# Editing a nanobody against Streptococcus Cas2

The target is the CRISPR associated protein Cas2 from Streptococcus.

Target sequence: MKPYIICYDLNIPNQRYEDLYKAIESLGAYCKLQKSVWIIKTSKEPVQIYEILAKAIDKNDDIFIAELTDNYYGWSHKDNWEFLSNHIF

Starting nanobody, numbered sequentially along the chain: QVQLVESGGGPVEAGGSLRLSCAASGRNIKHYFFAWFRQAPGKEREFLSVLRWRDGSASIADSVKGRFTMSRDPAKITVYLQMNGLKPEDTAVYYCAATVGGLGPFYGIADLYDDWGQGTQVTVSS

Here is the predicted structure of the unmutated complex.
């Protein structure tokens, strides 16, 4: 299973975001790191991840998916760091 | 969480050297940052250095730069503080601390470190 970052920039009503959230959560272990940034762990490849997420967004919405290594740093809530360490990486 | 045990403190003559050790045990050590702090009587804890376990990179506080260095031994799961040119003002209890995650620019702030050793006394005589 591999860790991925999912980033999006959507122009949809807030109540439609729940479909995207459910789709992301269906992929495996997950952490919503920022408002439009998730870290997940899944056995799926990026094309497969995209196909699942695409059902929940409009064709012209921006989305980016990349595999991560454990070489990360920054500033965030402590719970995020603990989740990444214990469940993602 | 990690458990931390410091050793290597003791009395030393001014101008001398000591190497402090901090043995770490716990899960997922690779995601941890390790730091050395010290506390002289009646003073606040002072940041000395931080090391990122994943790659061994370290930052040293300006007050001790050139005299102190921080390093690690991955096989022993141990971090070190090499202290050279010791002065009486270096007399303090030295603490090893650890935390997981990004620290932003705040890696010198003691409150961000979750795990602490019990400390080792360094006494520098003149």
């Amino acid at each position: 299973m591999k860790p991925y970052i999912i980033c999006y920039d959507l122009n949809i009503p807030n109540q439609r975001y729940e479909d995207l959230y459910k789709a992301i959560e269906s992929l495996g272990a997950y952490c919503k790191l920022q408002k439009s940034v998730w870290i997940i762990k899944t056995s799926k490849e990026p094309v497969q991840i995209y196909e699942i997420l695409a059902k929940a967004i409009d064709k012209n919405d921006d989305i980016f998916i990349a595999e991560l290594t454990d070489n990360y740093y920054g500033w965030s809530h402590k719970d995020n760091w603990e989740f990444l360490s214990n469940h993602i990486f | 969480q990690v458990q931390l045990v410091e050793s290597g403190g003791g009395p030393v003559e001014a101008g001398g050297s000591l190497r402090l050790s901090c043995a770490a045990s716990g899960r997922n050590i690779k995601h941890y940052f390790f730091a050395w702090f010290r506390q002289a009587p009646g003073k606040e804890r002072e940041f000395l250095s931080v090391l990122r376990w994943r790659d061994g990179s370290a930052s040293i506080a300006d007050s001790v730069k050139g005299r102190f260095t921080m390093s690690r031994d991955p096989a022993k799961i141990t971090v070190y503080l090499q202290m050279n040119g010791l002065k009486p003002e270096d007399t303090a209890v030295y603490y090893c601390a650890a935390t997981v995650g990004g620290l932003g620019p705040f890696y010198g702030i003691a409150d961000l470190y979750d795990d602490w050793g019990q400390g080792t006394q360094v006494t520098v005589s003149s």

All structures and outcomes here come from a prediction model, and none has been tested in the lab.

## The target loop from Asp70 to Trp75

The first variant, F33M/G102F, is a poorer predicted binder than the starting design. In the nanobody's CDR1, Met33 rests on the target's Tyr73, as Phe33 does. In CDR3, Phe102 keeps the glycine's backbone hydrogen bond to target Trp81 and adds packing against Tyr72, Tyr73 and Trp81. Its neighbor Leu103 gains contact with target Trp75 but loses a backbone bond to Gly74. Extra packing is not enough here, and the start remains the current lead.

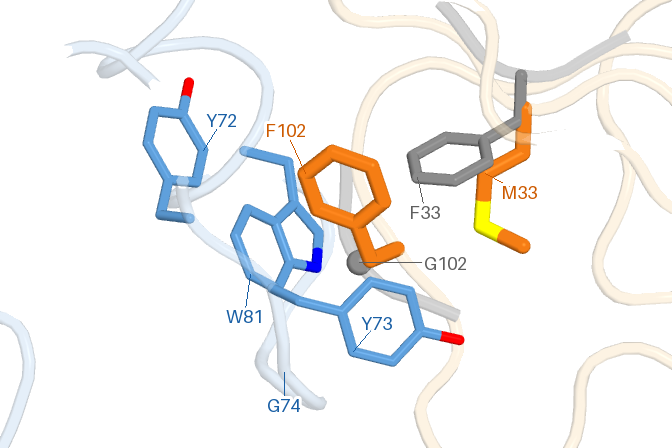
G102F and F33M near target Tyr72, Tyr73, Gly74 and Trp81, with old side chains in gray, new ones in orange and target residues in blue. Only one of the repeated predictions is pictured each time, with dashes for its possible hydrogen bonds; only those that persist from model to model count as bonds in the text.

R52K/R54N/G104A comes out far behind in the prediction, with no reliable placement on the target. In the lead's CDR2, Arg52 hydrogen bonds to target Asn71 and the Tyr72 backbone, while Arg54 forms a salt bridge with Asp70. Gly104 in CDR3 bonds through its backbone to target Tyr73 and Gly74. Lysine offers fewer hydrogen bond donors, asparagine has no charge, and alanine may crowd the close backbone approach. Any of these could be responsible.

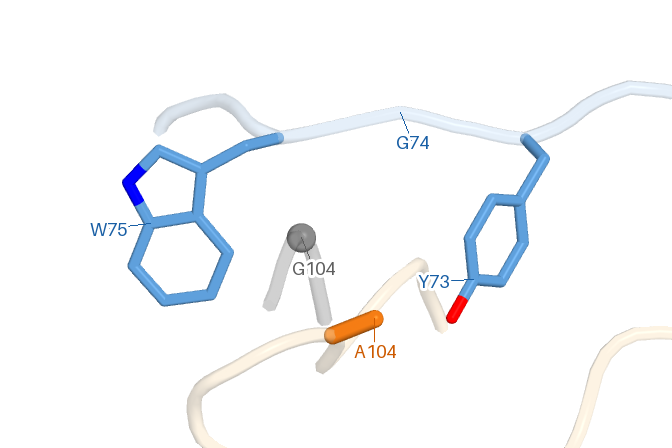
G104A beside target Tyr73, Gly74 and Trp75.

G101I/G102S/L112F, all in CDR3, is predicted to be strongly deleterious. The lead's Gly101 only grazes target Trp81, Gly102 bonds to it, and Leu112 leans on Trp75. The variant's binding mode is uncertain, but replacing consecutive glycines may restrict a turn the loop needs.

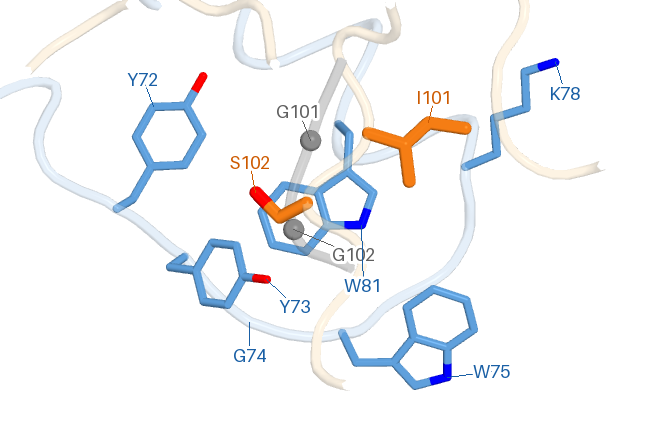
G102S and G101I with target Tyr72 through Trp75, Lys78 and Trp81.

## The helix carrying Lys78 and its neighboring loop

With F33I/D114S, the nanobody is a much poorer predicted binder and cannot be docked with confidence. Serine cannot reproduce the salt bridge from Asp114, in CDR3, to the target's Lys78, though it does remove a negative charge near Glu82. Isoleucine, branched close to the backbone, may also cover target Tyr73 less well than a flat ring.

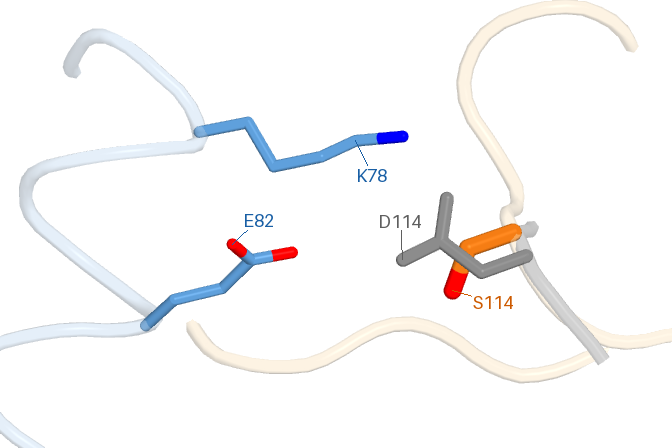
D114S near target Lys78 and Glu82.

F33Y/V100G falls behind the lead in the prediction. Tyr33 still lies against target Tyr73. In CDR3, however, Gly100 merely brushes Trp81, giving up the valine's packing on Glu82 and its backbone bond to Lys78. The nanobody's Gly102 loses its bond to Trp81, and its His31 shifts from Ser85 toward Asp70 and Tyr72. A side chain at position 100 probably helps seat CDR3 on the helix.

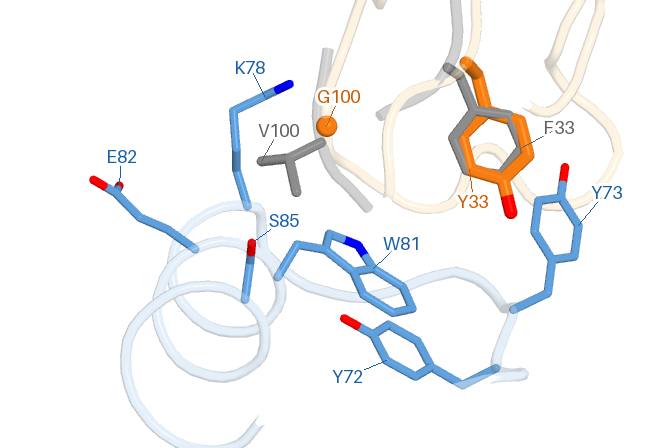
V100G and F33Y among target Tyr73, Lys78, Trp81 and Glu82.

The prediction for F33L/R54K/L103V is that it is deleterious. Leu33 keeps contact with target Tyr73, and Lys54 preserves the salt bridge to Asp70 but not the arginine's bond to that residue's backbone. Val103 retains the backbone bond to target Gly74 and drops the one to Tyr73. The nanobody's His31 again loses its bond to Ser85. Even conservative swaps seem to thin the hydrogen bonding.

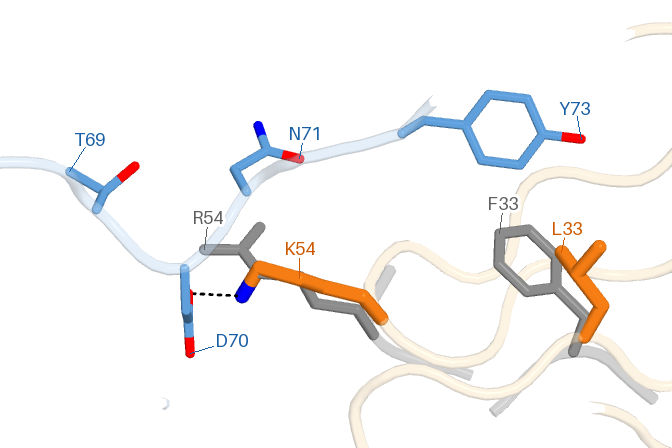
R54K and F33L beside target Thr69, Asp70, Asn71 and Tyr73.

R54S/G102R lands far behind in the prediction and yields no dependable complex. Serine removes the positive charge facing the target's Asp70. Arginine, meanwhile, puts a long, charged side chain where the lead's glycine sits by Trp81, an aromatic patch that may suit it poorly.

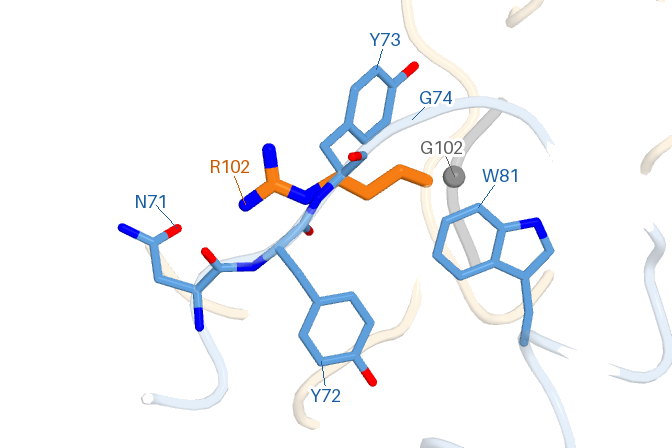
G102R, laid onto the earlier design's pose, near target Tyr72, Tyr73 and Trp81.

## Trp75 and the region around Ser85

N28S/L112I is a better predicted binder and becomes the current lead. Asn28 in CDR1 hydrogen bonds to target Asn86 and the Ser85 backbone, whereas Ser28 makes no lasting contact. Next door, the nanobody's Arg27 gains a salt bridge to Glu82, and His31 now packs against Tyr72. Ile112 stays on target Trp75, just as the leucine does. The gain may come from CDR1 settling differently or from a better fit on Trp75, but the Asn28 bonds look dispensable.

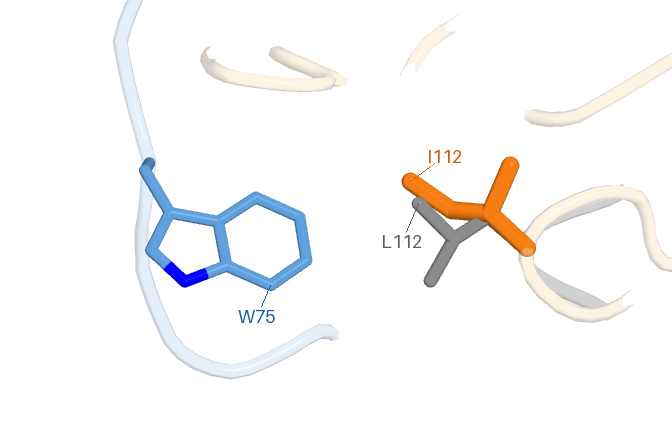
L112I against target Trp75.

Built on this new lead, G102N/F106W is predicted to be highly deleterious, and its position on the target is unresolved. Asparagine brings a polar amide to the aromatic surface around target Trp81. Tryptophan enlarges the CDR3 ring that rests on target Trp75, perhaps beyond the room available.

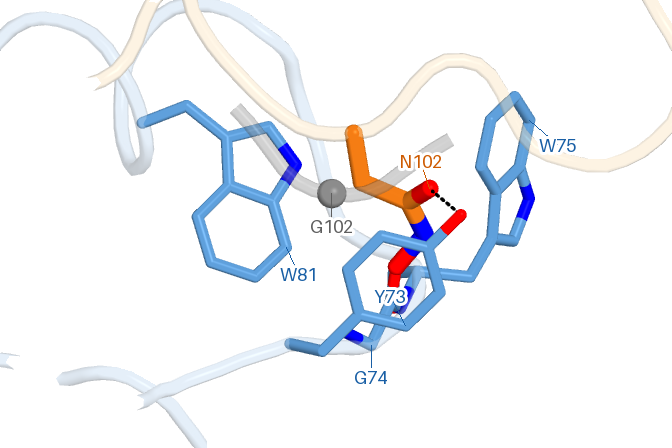
G102N near target Tyr73, Gly74, Trp75 and Trp81.

## The charged residues Asp70, Lys78 and Glu82

R52E/R54H/D114Q trails the lead by a wide margin in the prediction. No trustworthy complex emerges, but the lead's contacts suggest why. Glu52 brings negative charge near the target's acidic Asp70, the mostly neutral His54 is a weak stand-in for arginine, and Gln114 cannot form a salt bridge with target Lys78.

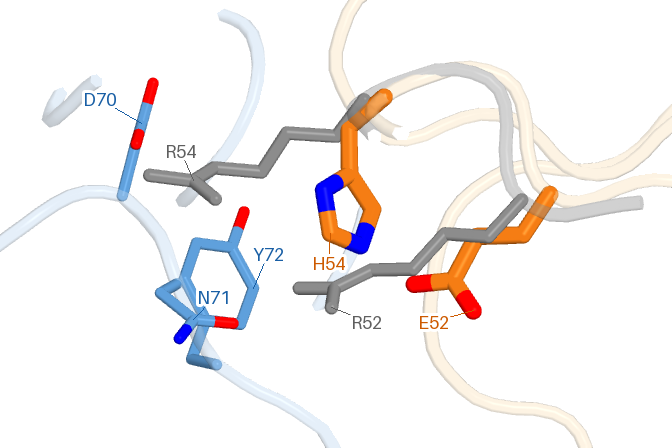
R54H and R52E facing target Asp70, Asn71 and Tyr72.

R27L/G104L makes a far poorer predicted binder, again without a settled binding mode. Leu27 cannot make the arginine's salt bridge to target Glu82 or its hydrogen bond to Asn86. Leu104 adds bulk where the nanobody's backbone meets target Tyr73 and Gly74. Together with the earlier variant containing G104A, this hints that the spot needs glycine.

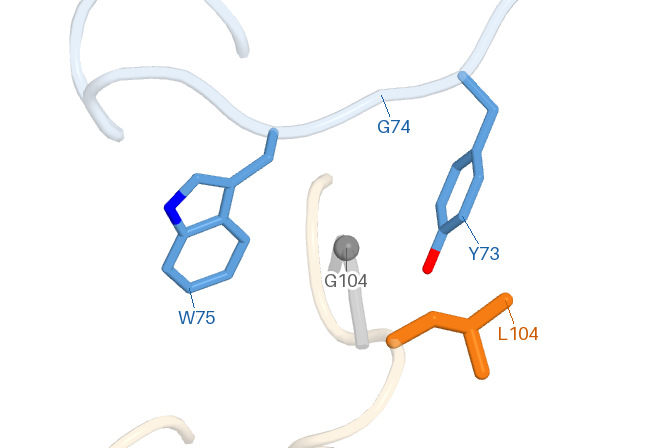
G104L alongside target Tyr73, Gly74 and Trp75.

## The surface between Tyr73 and Trp81

For F33V/V100I, the predicted effect is strongly deleterious. Valine shrinks the side chain covering target Tyr73, while isoleucine slightly extends the one lying on Trp81 and Glu82. With no credible model of the complex, the blame cannot be divided from this variant alone.

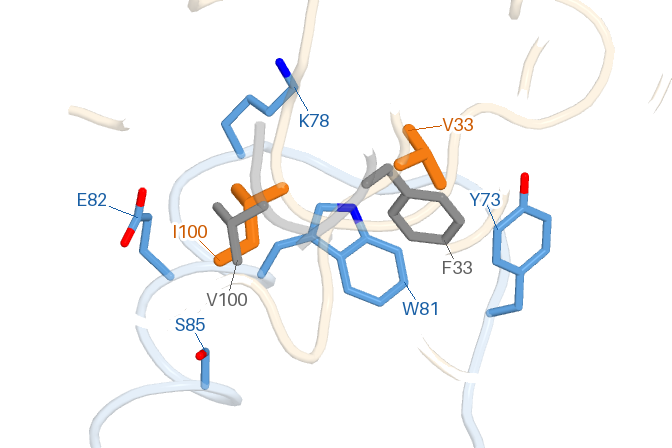
V100I and F33V near target Tyr73, Lys78, Trp81 and Glu82.

R27T/V100I/G102P comes out ahead in the prediction and takes over as the current lead. Ile100 packs against target Lys78 as well as Trp81 and Glu82, and the nanobody's backbone bond to Lys78 now comes from Ile112. Pro102 keeps the bond to Trp81 and nestles against Tyr72, Tyr73, Gly74 and Trp81. Its compact, nonpolar ring may fill this hollow and stiffen the turn in a way the other replacements cannot. The nanobody's His31 trades packing on Tyr72 for a hydrogen bond to Asp70.

Thr27 has no steady contact with the target, and Leu103 loses its bond to Gly74, so neither that bond nor the Arg27 salt bridge seems essential. Since V100I is tolerated here, suspicion in the previous variant shifts toward F33V.

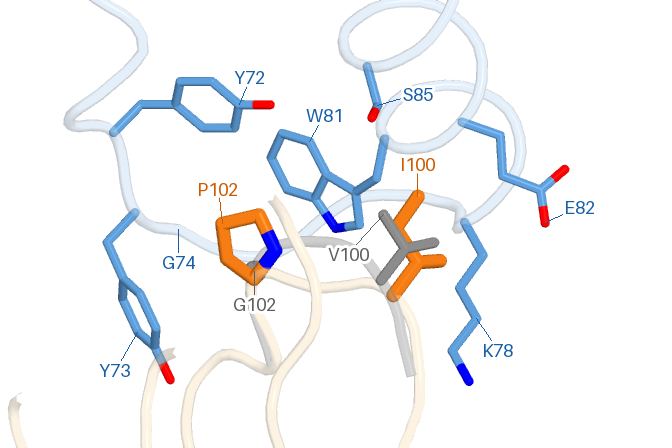
G102P and V100I against target Tyr72, Tyr73, Gly74, Lys78, Trp81 and Glu82.

## Across the three CDRs

H31Y/R52F/T99D is a much poorer predicted binder than this lead, with no convincing docked structure. In the lead, His31 hydrogen bonds to target Asp70 and Ser85, a span that the larger tyrosine may not fit. Phe52 has no side-chain donors for target Asn71 and Tyr72. Asp99 could in principle pair with target Lys78, the partner of Thr99 in CDR3, but any benefit fails to show.

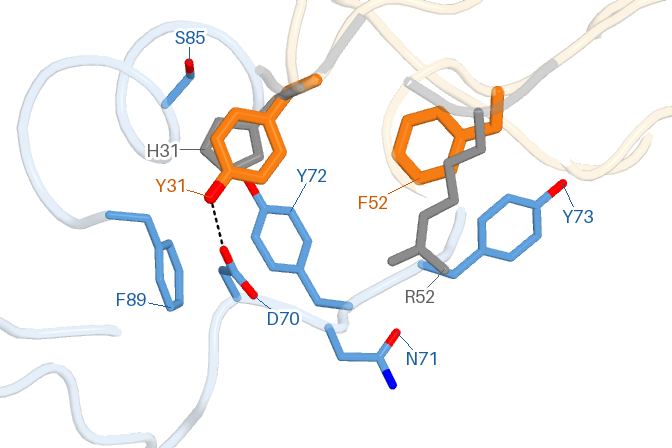
H31Y and R52F near target Asp70, Asn71, Tyr72 and Ser85.

I100L/L103W finishes well behind in the prediction, a large loss that leaves the binding mode in doubt. Leucine branches farther out than isoleucine and may sit less snugly on target Lys78, Trp81 and Glu82. The lead's Leu103 only skims target Tyr73 through Trp75, so lost contacts there explain little, though tryptophan could crowd the loop.

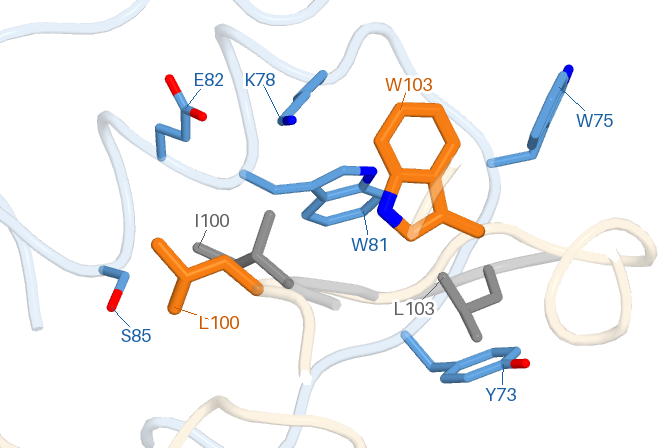
I100L and L103W with target Tyr73, Trp75, Lys78, Trp81 and Glu82.

F33N/R54S/G101V is predicted to be severely deleterious, and no arrangement on the target stands out. The variant replaces the nonpolar cover on target Tyr73 with a polar group, removes the salt bridge to Asp70, and adds a branched residue to the CDR3 turn. Each is a plausible cause.

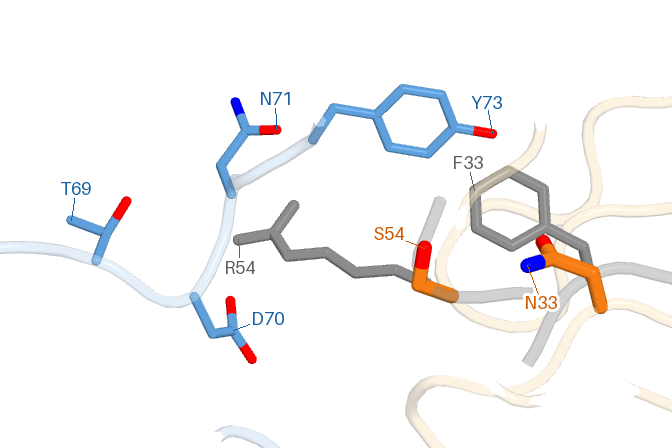
R54S and F33N by target Thr69, Asp70, Asn71 and Tyr73.

G101P/D114E comes out far behind in the prediction and has no secure placement. Glu114 keeps the charge that pairs with target Lys78, but its longer reach may misplace it. Pro101 would sit directly before the nanobody's Pro102, possibly locking out a backbone shape that glycine allows.

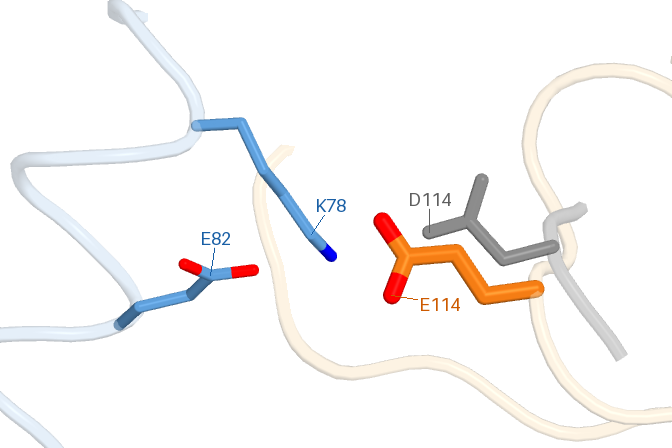
D114E near target Lys78 and Glu82.

## What Cas2 asks of a binder

The best design overall carries R27T/N28S/V100I/G102P/L112I. It is a far better predicted binder than the start, although its interface is modelled with only moderate confidence.

Final sequence: QVQLVESGGGPVEAGGSLRLSCAASGTSIKHYFFAWFRQAPGKEREFLSVLRWRDGSASIADSVKGRFTMSRDPAKITVYLQMNGLKPEDTAVYYCAATIGPLGPFYGIADIYDDWGQGTQVTVSS

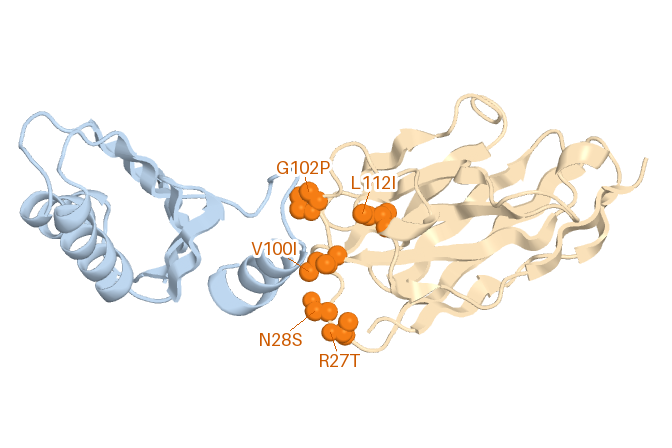
The final complex, with Cas2 in pale blue, the nanobody in pale orange and side chains that differ from the start as orange spheres.

Every variant combines edits, so preferences at single positions are inferences. On the target's aromatic surface and adjoining helix, the predictions favor close-fitting nonpolar side chains: Phe33 on Tyr73, Pro102 between Tyr72 and Trp81, Ile100 along the helix, and Phe106 and Ile112 on Trp75. Around that core they favor polar partners: Arg54 and His31 for target Asp70, Arg52 for Asn71 and Tyr72, and Asp114 and Thr99 for Lys78. Positions 27 and 28 can do without target contacts.

The predictions argue against replacing Gly101 or Gly104, removing the charges at 52, 54 or 114, putting polar or bulky residues at 102, and using polar or beta-branched residues at 33. This target appears to reward a compact CDR3 that lies close enough for its backbone to hydrogen bond with Tyr73, Gly74 and Trp81.